# A minibinder against a Fur family regulator from Cytophagales

The surface covered by the binder in this study was made of parts of three helices and their neighbouring loops, with a mixture of nonpolar, polar and charged side chains. It belonged to a Fur family transcriptional regulator from Cytophagales, and the binder was a helical miniprotein of 72 residues.

Target sequence: MEKSFSEIKELLISKGLKATHQRIVIYHLLFNSFEHPTAELLFEKLKINNPSISLGTVYKTLDTFVQTGLAEKVLSETGSYRYDANLNSHHHIYYTDTKEIVDFYDSELQELIIAFFKKKSIPNLKIKDFKLQIQGEKVDIAEKSN

Starting binder sequence: NKEDEAELAFFQQYRRQAIADLRRLKRMLAKAGGRLTRRELREDIAETRESIFDESEHIVMVKAAMRRKAAQ

Every structure and binding outcome here was predicted by computation, not measured. Each design made one substitution in the binder and was compared with the parent sequence, meaning the best binder up to that point.

## The binder's first helix and position 58

The first design changed Glu7 to Ile in the first helix. The starting binder could not be placed reliably on the target, so none of its residues had known contacts. For the Ile7 variant, the predicted affinity declined. Its placement was also uncertain, and the starting binder remained the parent sequence.

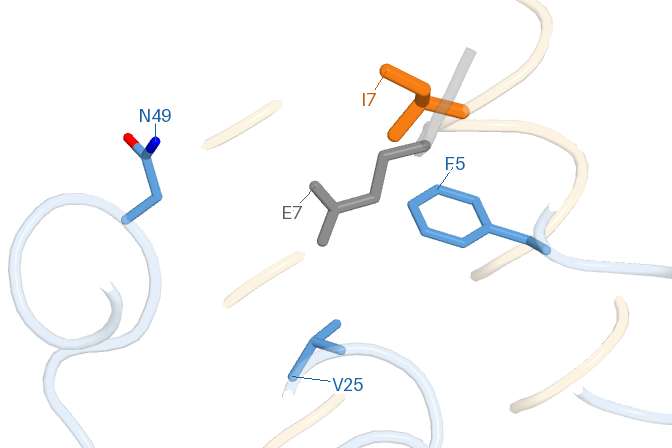
Binder Glu7 to Ile, with the old side chain in gray, the new one in orange, and target Phe5, Val25 and Asn49 in blue. Only one of the repeated predictions is pictured each time, with dashes for its possible hydrogen bonds; the text follows the consensus of the predictions, so the two can differ.

Glu7 to Lys reversed the charge at the same position. The modelled interaction lost strength against the parent sequence, with no dependable structure to show why.

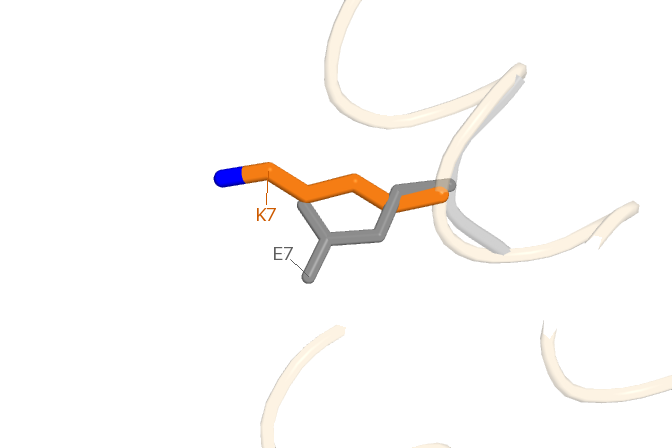
Binder Glu7 to Lys, with the old binder overlaid on the new pose and no target residue near enough to draw.

Phe10 to Arg replaced an aromatic ring one turn further along with a positive charge. It was predicted to make the binder bind worse, and the binding position stayed unresolved.

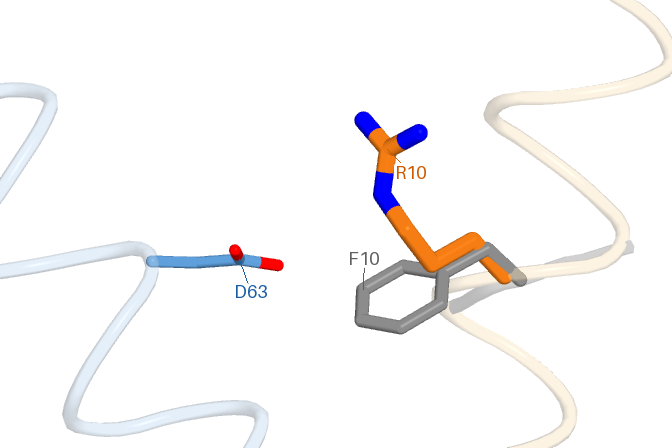
Binder Phe10 to Arg and target Asp63, with the old binder overlaid on the new pose.

In the second helix, His58 to Gln exchanged a ring for a flexible amide. The computed affinity declined, and no contacts could be trusted to explain it.

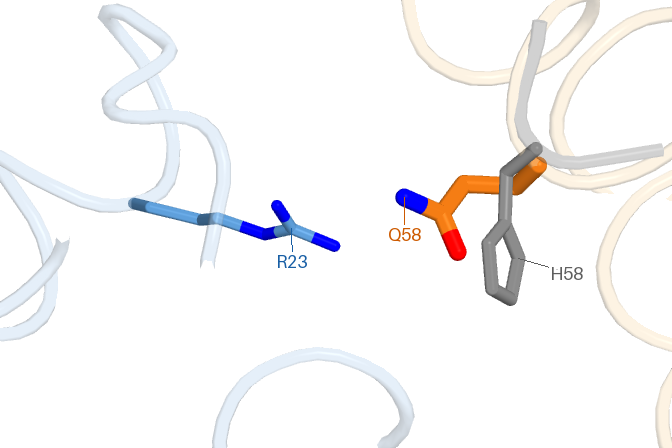
Binder His58 to Gln and target Arg23, with the old binder overlaid on the new pose.

Phe11 to Ile put a smaller, branched hydrophobic residue in the first helix. The predicted interaction was weaker than that of the parent sequence, again without a reliable placement.

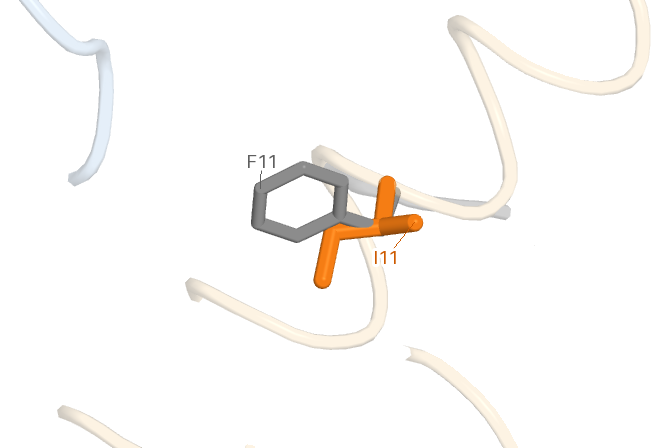
Binder Phe11 to Ile, with the old binder overlaid on the new pose and no target residue within drawing range.

Glu7 to Gln removed the charge while keeping the side chain's length. This was expected to make binding worse. Like the other replacements at this position, it left the complex poorly defined.

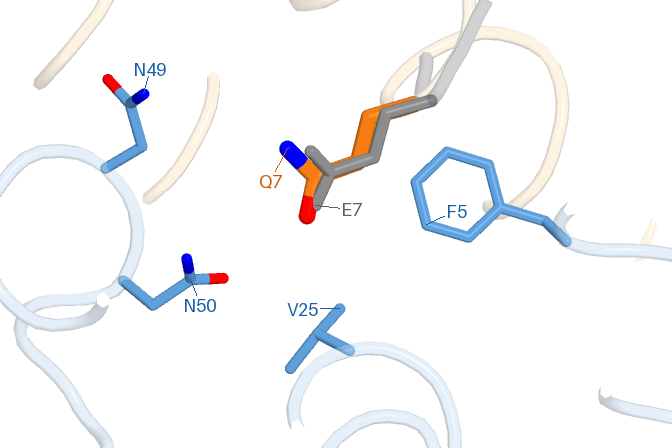
Binder Glu7 to Gln, with target Phe5, Val25, Asn49 and Asn50.

Phe11 to Tyr added a hydroxyl to the ring. For this variant the predicted affinity fell, and where the ring lay remained uncertain.

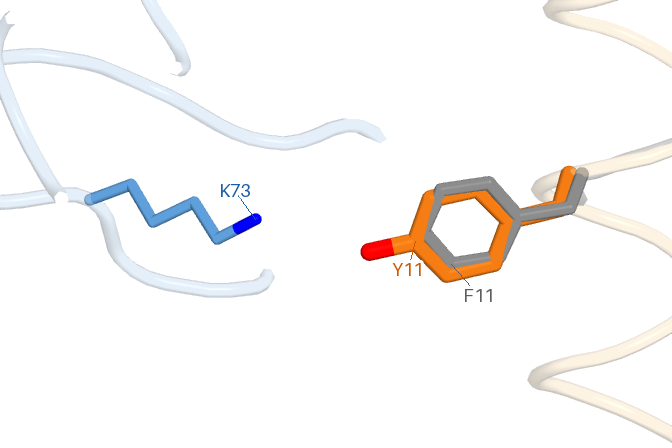
Binder Phe11 to Tyr and target Lys73, with the old binder overlaid on the new pose.

Phe11 to Met traded the ring for a flexible nonpolar chain. The modelled interaction lost strength, and no clear binding mode emerged.

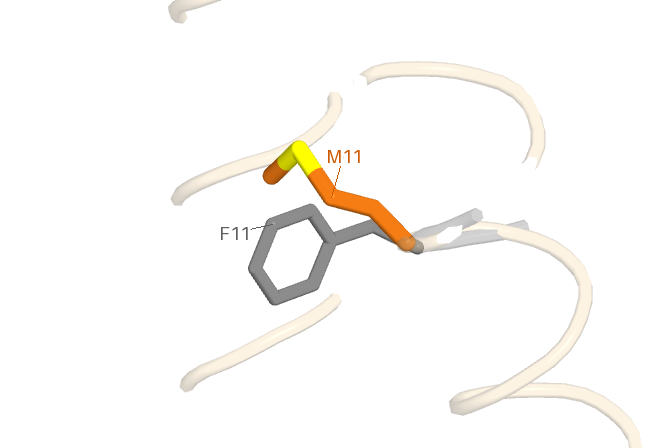
Binder Phe11 to Met, with the old binder overlaid on the new pose and no target residue near enough to draw.

Phe11 to Leu introduced a hydrophobic residue that readily forms helices. The binder was predicted to bind worse, still without a settled position. All four replacements trailed phenylalanine, which suggested a preference for an unmodified aromatic ring. No substitution so far was carried forward.

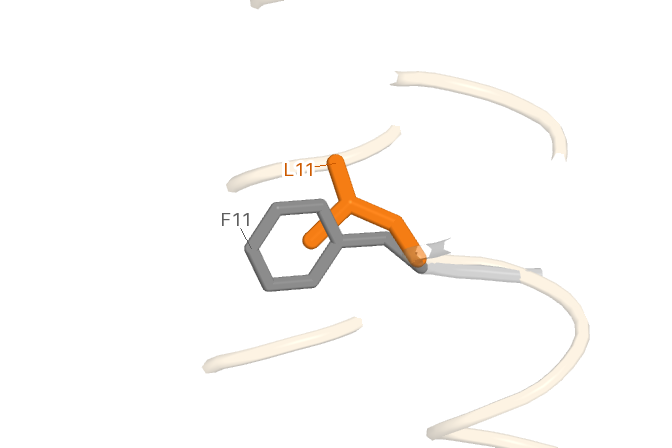
Binder Phe11 to Leu, with the old binder overlaid on the new pose and no target residue within drawing range.

## The amino termini

Glu3 to Lys reversed a charge near the beginning of the binder's first helix, where the glutamate's contacts were unknown. The predicted affinity improved greatly, and this design became the parent sequence. The complex now had a defined arrangement, in which binder Lys3 just grazed target Glu2. Replacing repulsion between acidic residues with attraction may have helped, although such a marginal contact did not fully explain the gain.

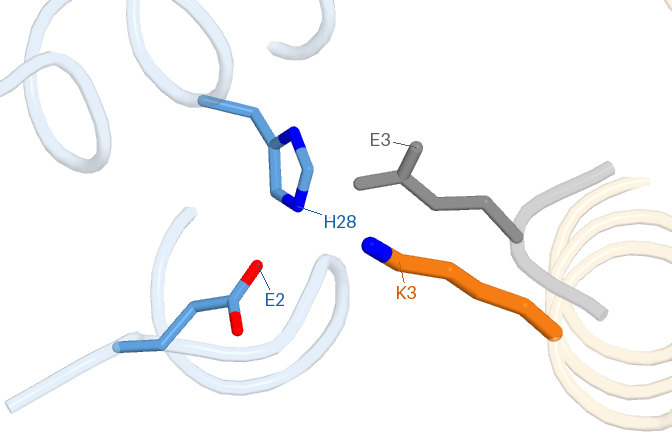
Binder Glu3 to Lys, with target Glu2 and His28.

## The second helix against target His21 and the Ser52 loop

Glu57 to Gln neutralized a binder residue that had rested against target Pro51 and Ser52, hydrogen bonding to both the backbone and side chain of that serine. The modelled interaction lost a great deal of strength, and Glu57 was kept. The variant could no longer be placed with confidence. A carboxylate accepts hydrogen bonds more strongly than an amide, and this particular parent sequence may have depended on that grip.

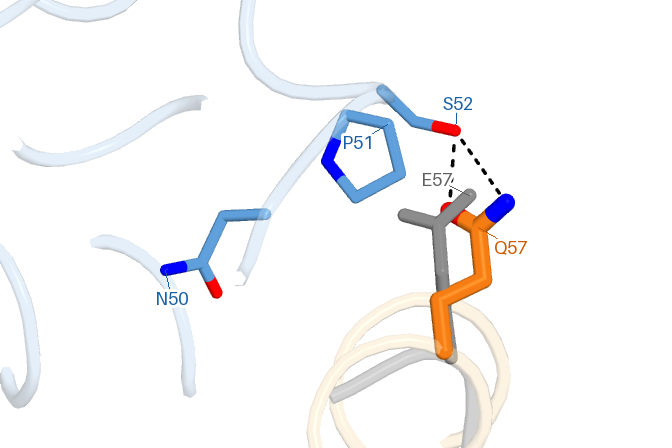
Binder Glu57 to Gln, with target Asn50, Pro51 and Ser52.

Asp54 to Leu replaced an acid that had lain against target His21 and hydrogen bonded to target Gln22. It was predicted to make the binder bind far better and was carried forward. The leucine gave up the hydrogen bond, stayed against His21 and reached target Ile53. Elsewhere, binder Phe53 gained contact with target Ser52, while binder Met61 left target Pro51. Burying a charge is costly because it must shed water, so a nonpolar side chain probably suited the space between the target's histidine and isoleucine much better.

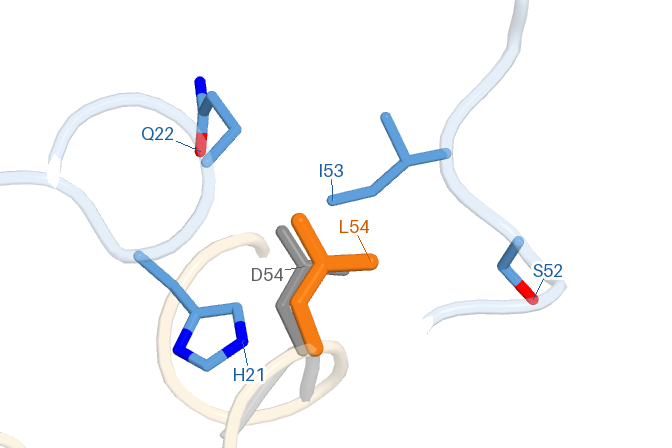
Binder Asp54 to Leu, with target His21, Gln22, Ser52 and Ile53.

Val62 to Asn put a polar amide where the valine had only brushed target Asn49. The computed affinity declined sharply, so Val62 stayed. The asparagine made a similarly faint contact, and binder Glu57 lost its packing against target Ser52. These small shifts hardly explained the result. Asparagine is a poor helix former, and it may have unsettled the binder's own structure.

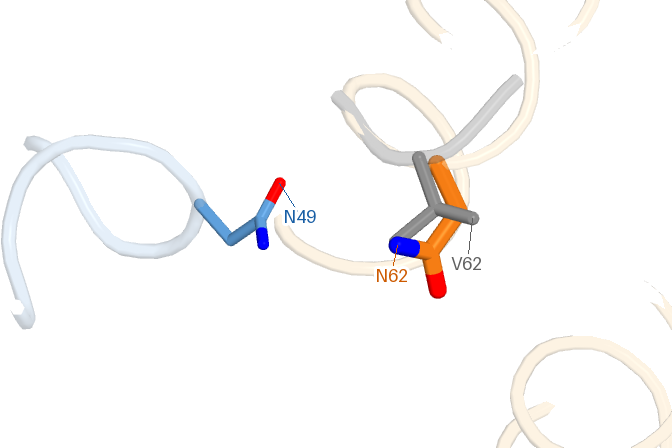
Binder Val62 to Asn, with target Asn49.

Glu57 to Val removed the carboxylate from a residue that had touched target Pro51 and hydrogen bonded to target Ser52. The predicted interaction kept about the strength of the parent sequence, which was retained. Valine contacted only Pro51. The serine hydrogen bonds thus appeared dispensable here, perhaps because binder Leu54 now helped hold the helix in place.

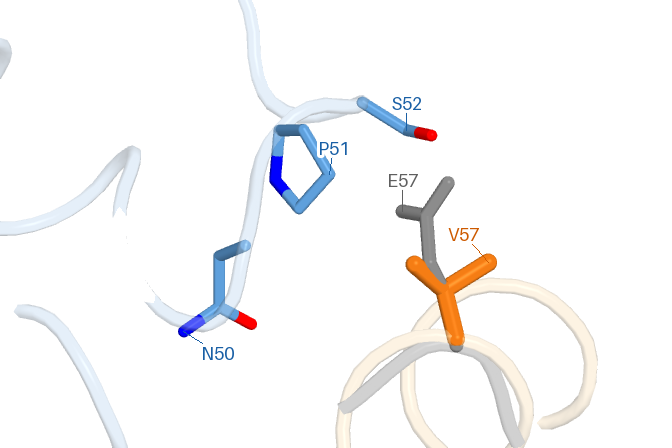
Binder Glu57 to Val, with target Asn50, Pro51 and Ser52.

His58 to Gln was tried again, now in a parent sequence whose histidine nestled among target His21, Asn49 and Asn50 and hydrogen bonded to His21 and Asn50. The substitution was predicted to make binding far worse and was dropped. Glutamine preserved the contacts with His21 and Asn49 but lost Asn50 entirely. The rigid ring, with its two nitrogens, probably bridged the target's helix and loop in a way the flexible amide could not.

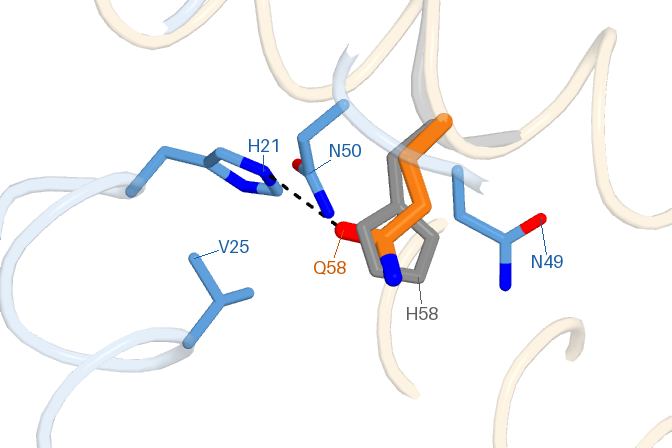
Binder His58 to Gln, with target His21, Val25, Asn49 and Asn50.

## Along the second helix from target Lys18 to Ser52

Glu47 to Asp shortened a binder side chain that had contacted target Lys18 and Thr20 and formed a salt bridge with the lysine. The predicted affinity held roughly steady, and Glu47 remained. Aspartate scarcely reached Lys18, and the salt bridge disappeared. That pairing probably contributed little, as is common when water competes for charged groups.

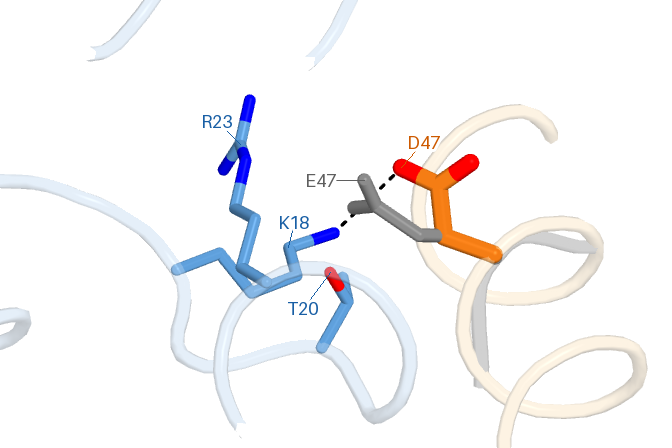
Binder Glu47 to Asp, with target Lys18, Thr20 and Arg23.

Glu55 to Ser placed a small, neutral residue where the glutamate had leaned on target His21. The modelled interaction gained greatly in strength, and this design became the parent sequence. Serine still touched His21, and binder Tyr14 now packed against that histidine and hydrogen bonded to its backbone. Binder Glu47 and Glu57 lost their packing against target Thr20 and Ser52, respectively. Removing a long, charged side chain likely let the tyrosine settle against the target.

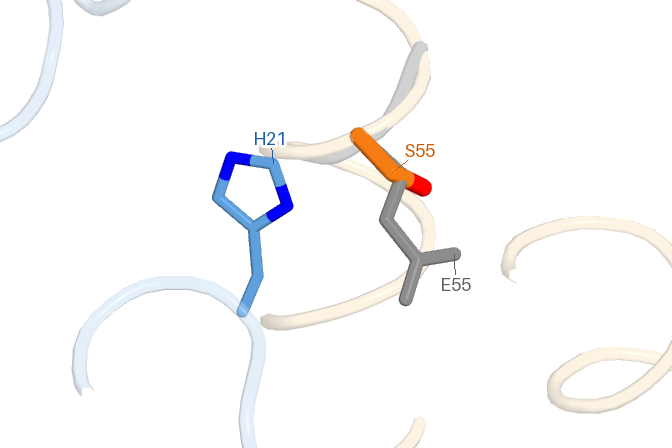
Binder Glu55 to Ser, with target His21.

Ser55 to Thr added a methyl group to the residue lying against target His21. The binder was expected to bind about as well as before, and Ser55 was kept. Threonine maintained the packing and made a hydrogen bond to His21, while binder His58 lost its own bond to that residue. The exchange may have balanced out, and either small hydroxyl side chain seemed to fit.

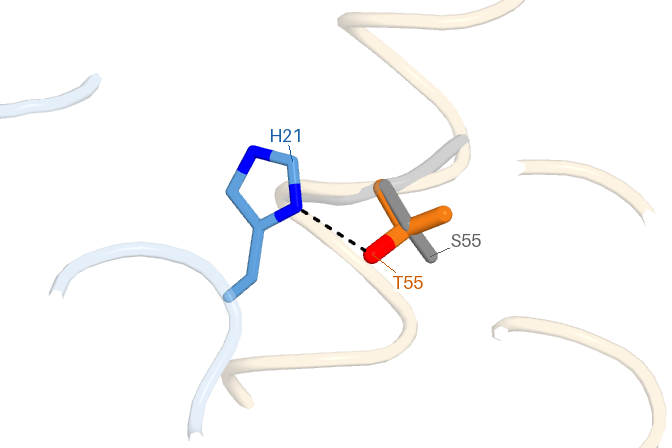
Binder Ser55 to Thr, with target His21.

Glu57 to Gln was repeated in this parent sequence, where the glutamate touched target Pro51 and hydrogen bonded to the backbone and side chain of target Ser52. The computed affinity was about unchanged, and the substitution was not adopted. Glutamine kept only the bond to the serine side chain, and binder Leu54 lost contact with that serine. The same substitution had been very costly before Leu54 and Ser55 were present, which suggested that a better anchored interface relied less on position 57.

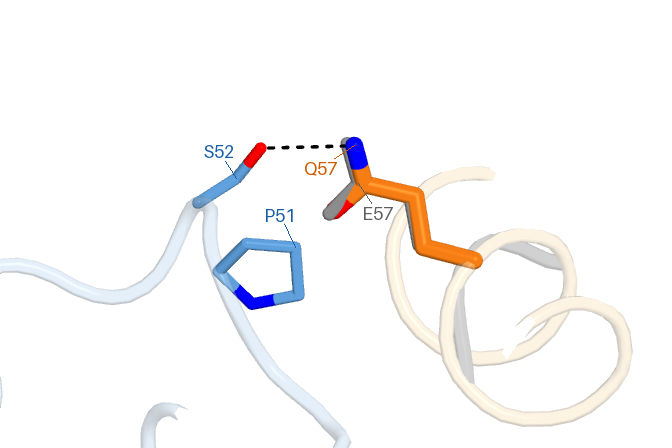
Binder Glu57 to Gln, with target Pro51 and Ser52.

## The whole interface

The best design overall combined Glu3 to Lys, Asp54 to Leu and Glu55 to Ser. It was predicted to bind far better than the starting binder, and its interface was modelled with confidence.

Final binder sequence: NKKDEAELAFFQQYRRQAIADLRRLKRMLAKAGGRLTRRELREDIAETRESIFLSSEHIVMVKAAMRRKAAQ

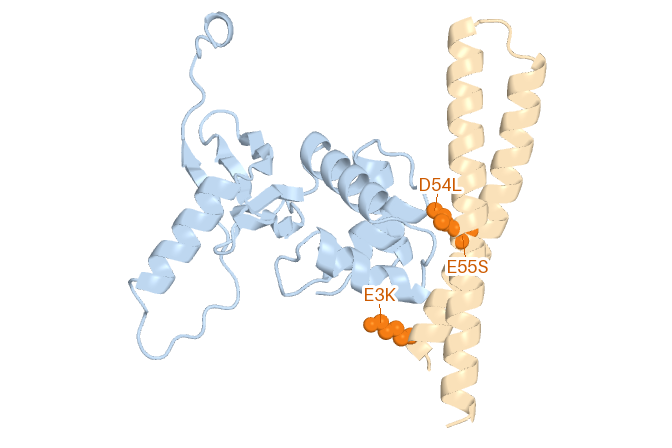
The final complex, with the target in pale blue, the binder in pale orange, and side chains that differ from the start as orange spheres.

The predictions favored a binder that surrounded target His21 with both helices. On the binder's second helix, this meant a nonpolar leucine at 54 reaching target Ile53, a small serine or threonine at 55, and a histidine at 58 bridging to target Asn50. The first helix supplied aromatic rings: Phe10 against target Phe5, Ser6, Lys9 and Ile24; Phe11 against target Phe5, His21 and Val25; and Tyr14, which was never varied, hydrogen bonded to the backbone of target Ala19 and His21. Lysine was strongly preferred to glutamate at binder position 3, near target Glu2.

Binder position 47 tolerated a shorter acid, and position 57 accepted valine or glutamine in the later parent sequences. The predictions argued against Asp54, Glu55, Gln58 and Asn62 in the binder. They also favored leaving binder Glu7, Phe10 and Phe11 alone, although that evidence came from designs whose placement on the target was uncertain.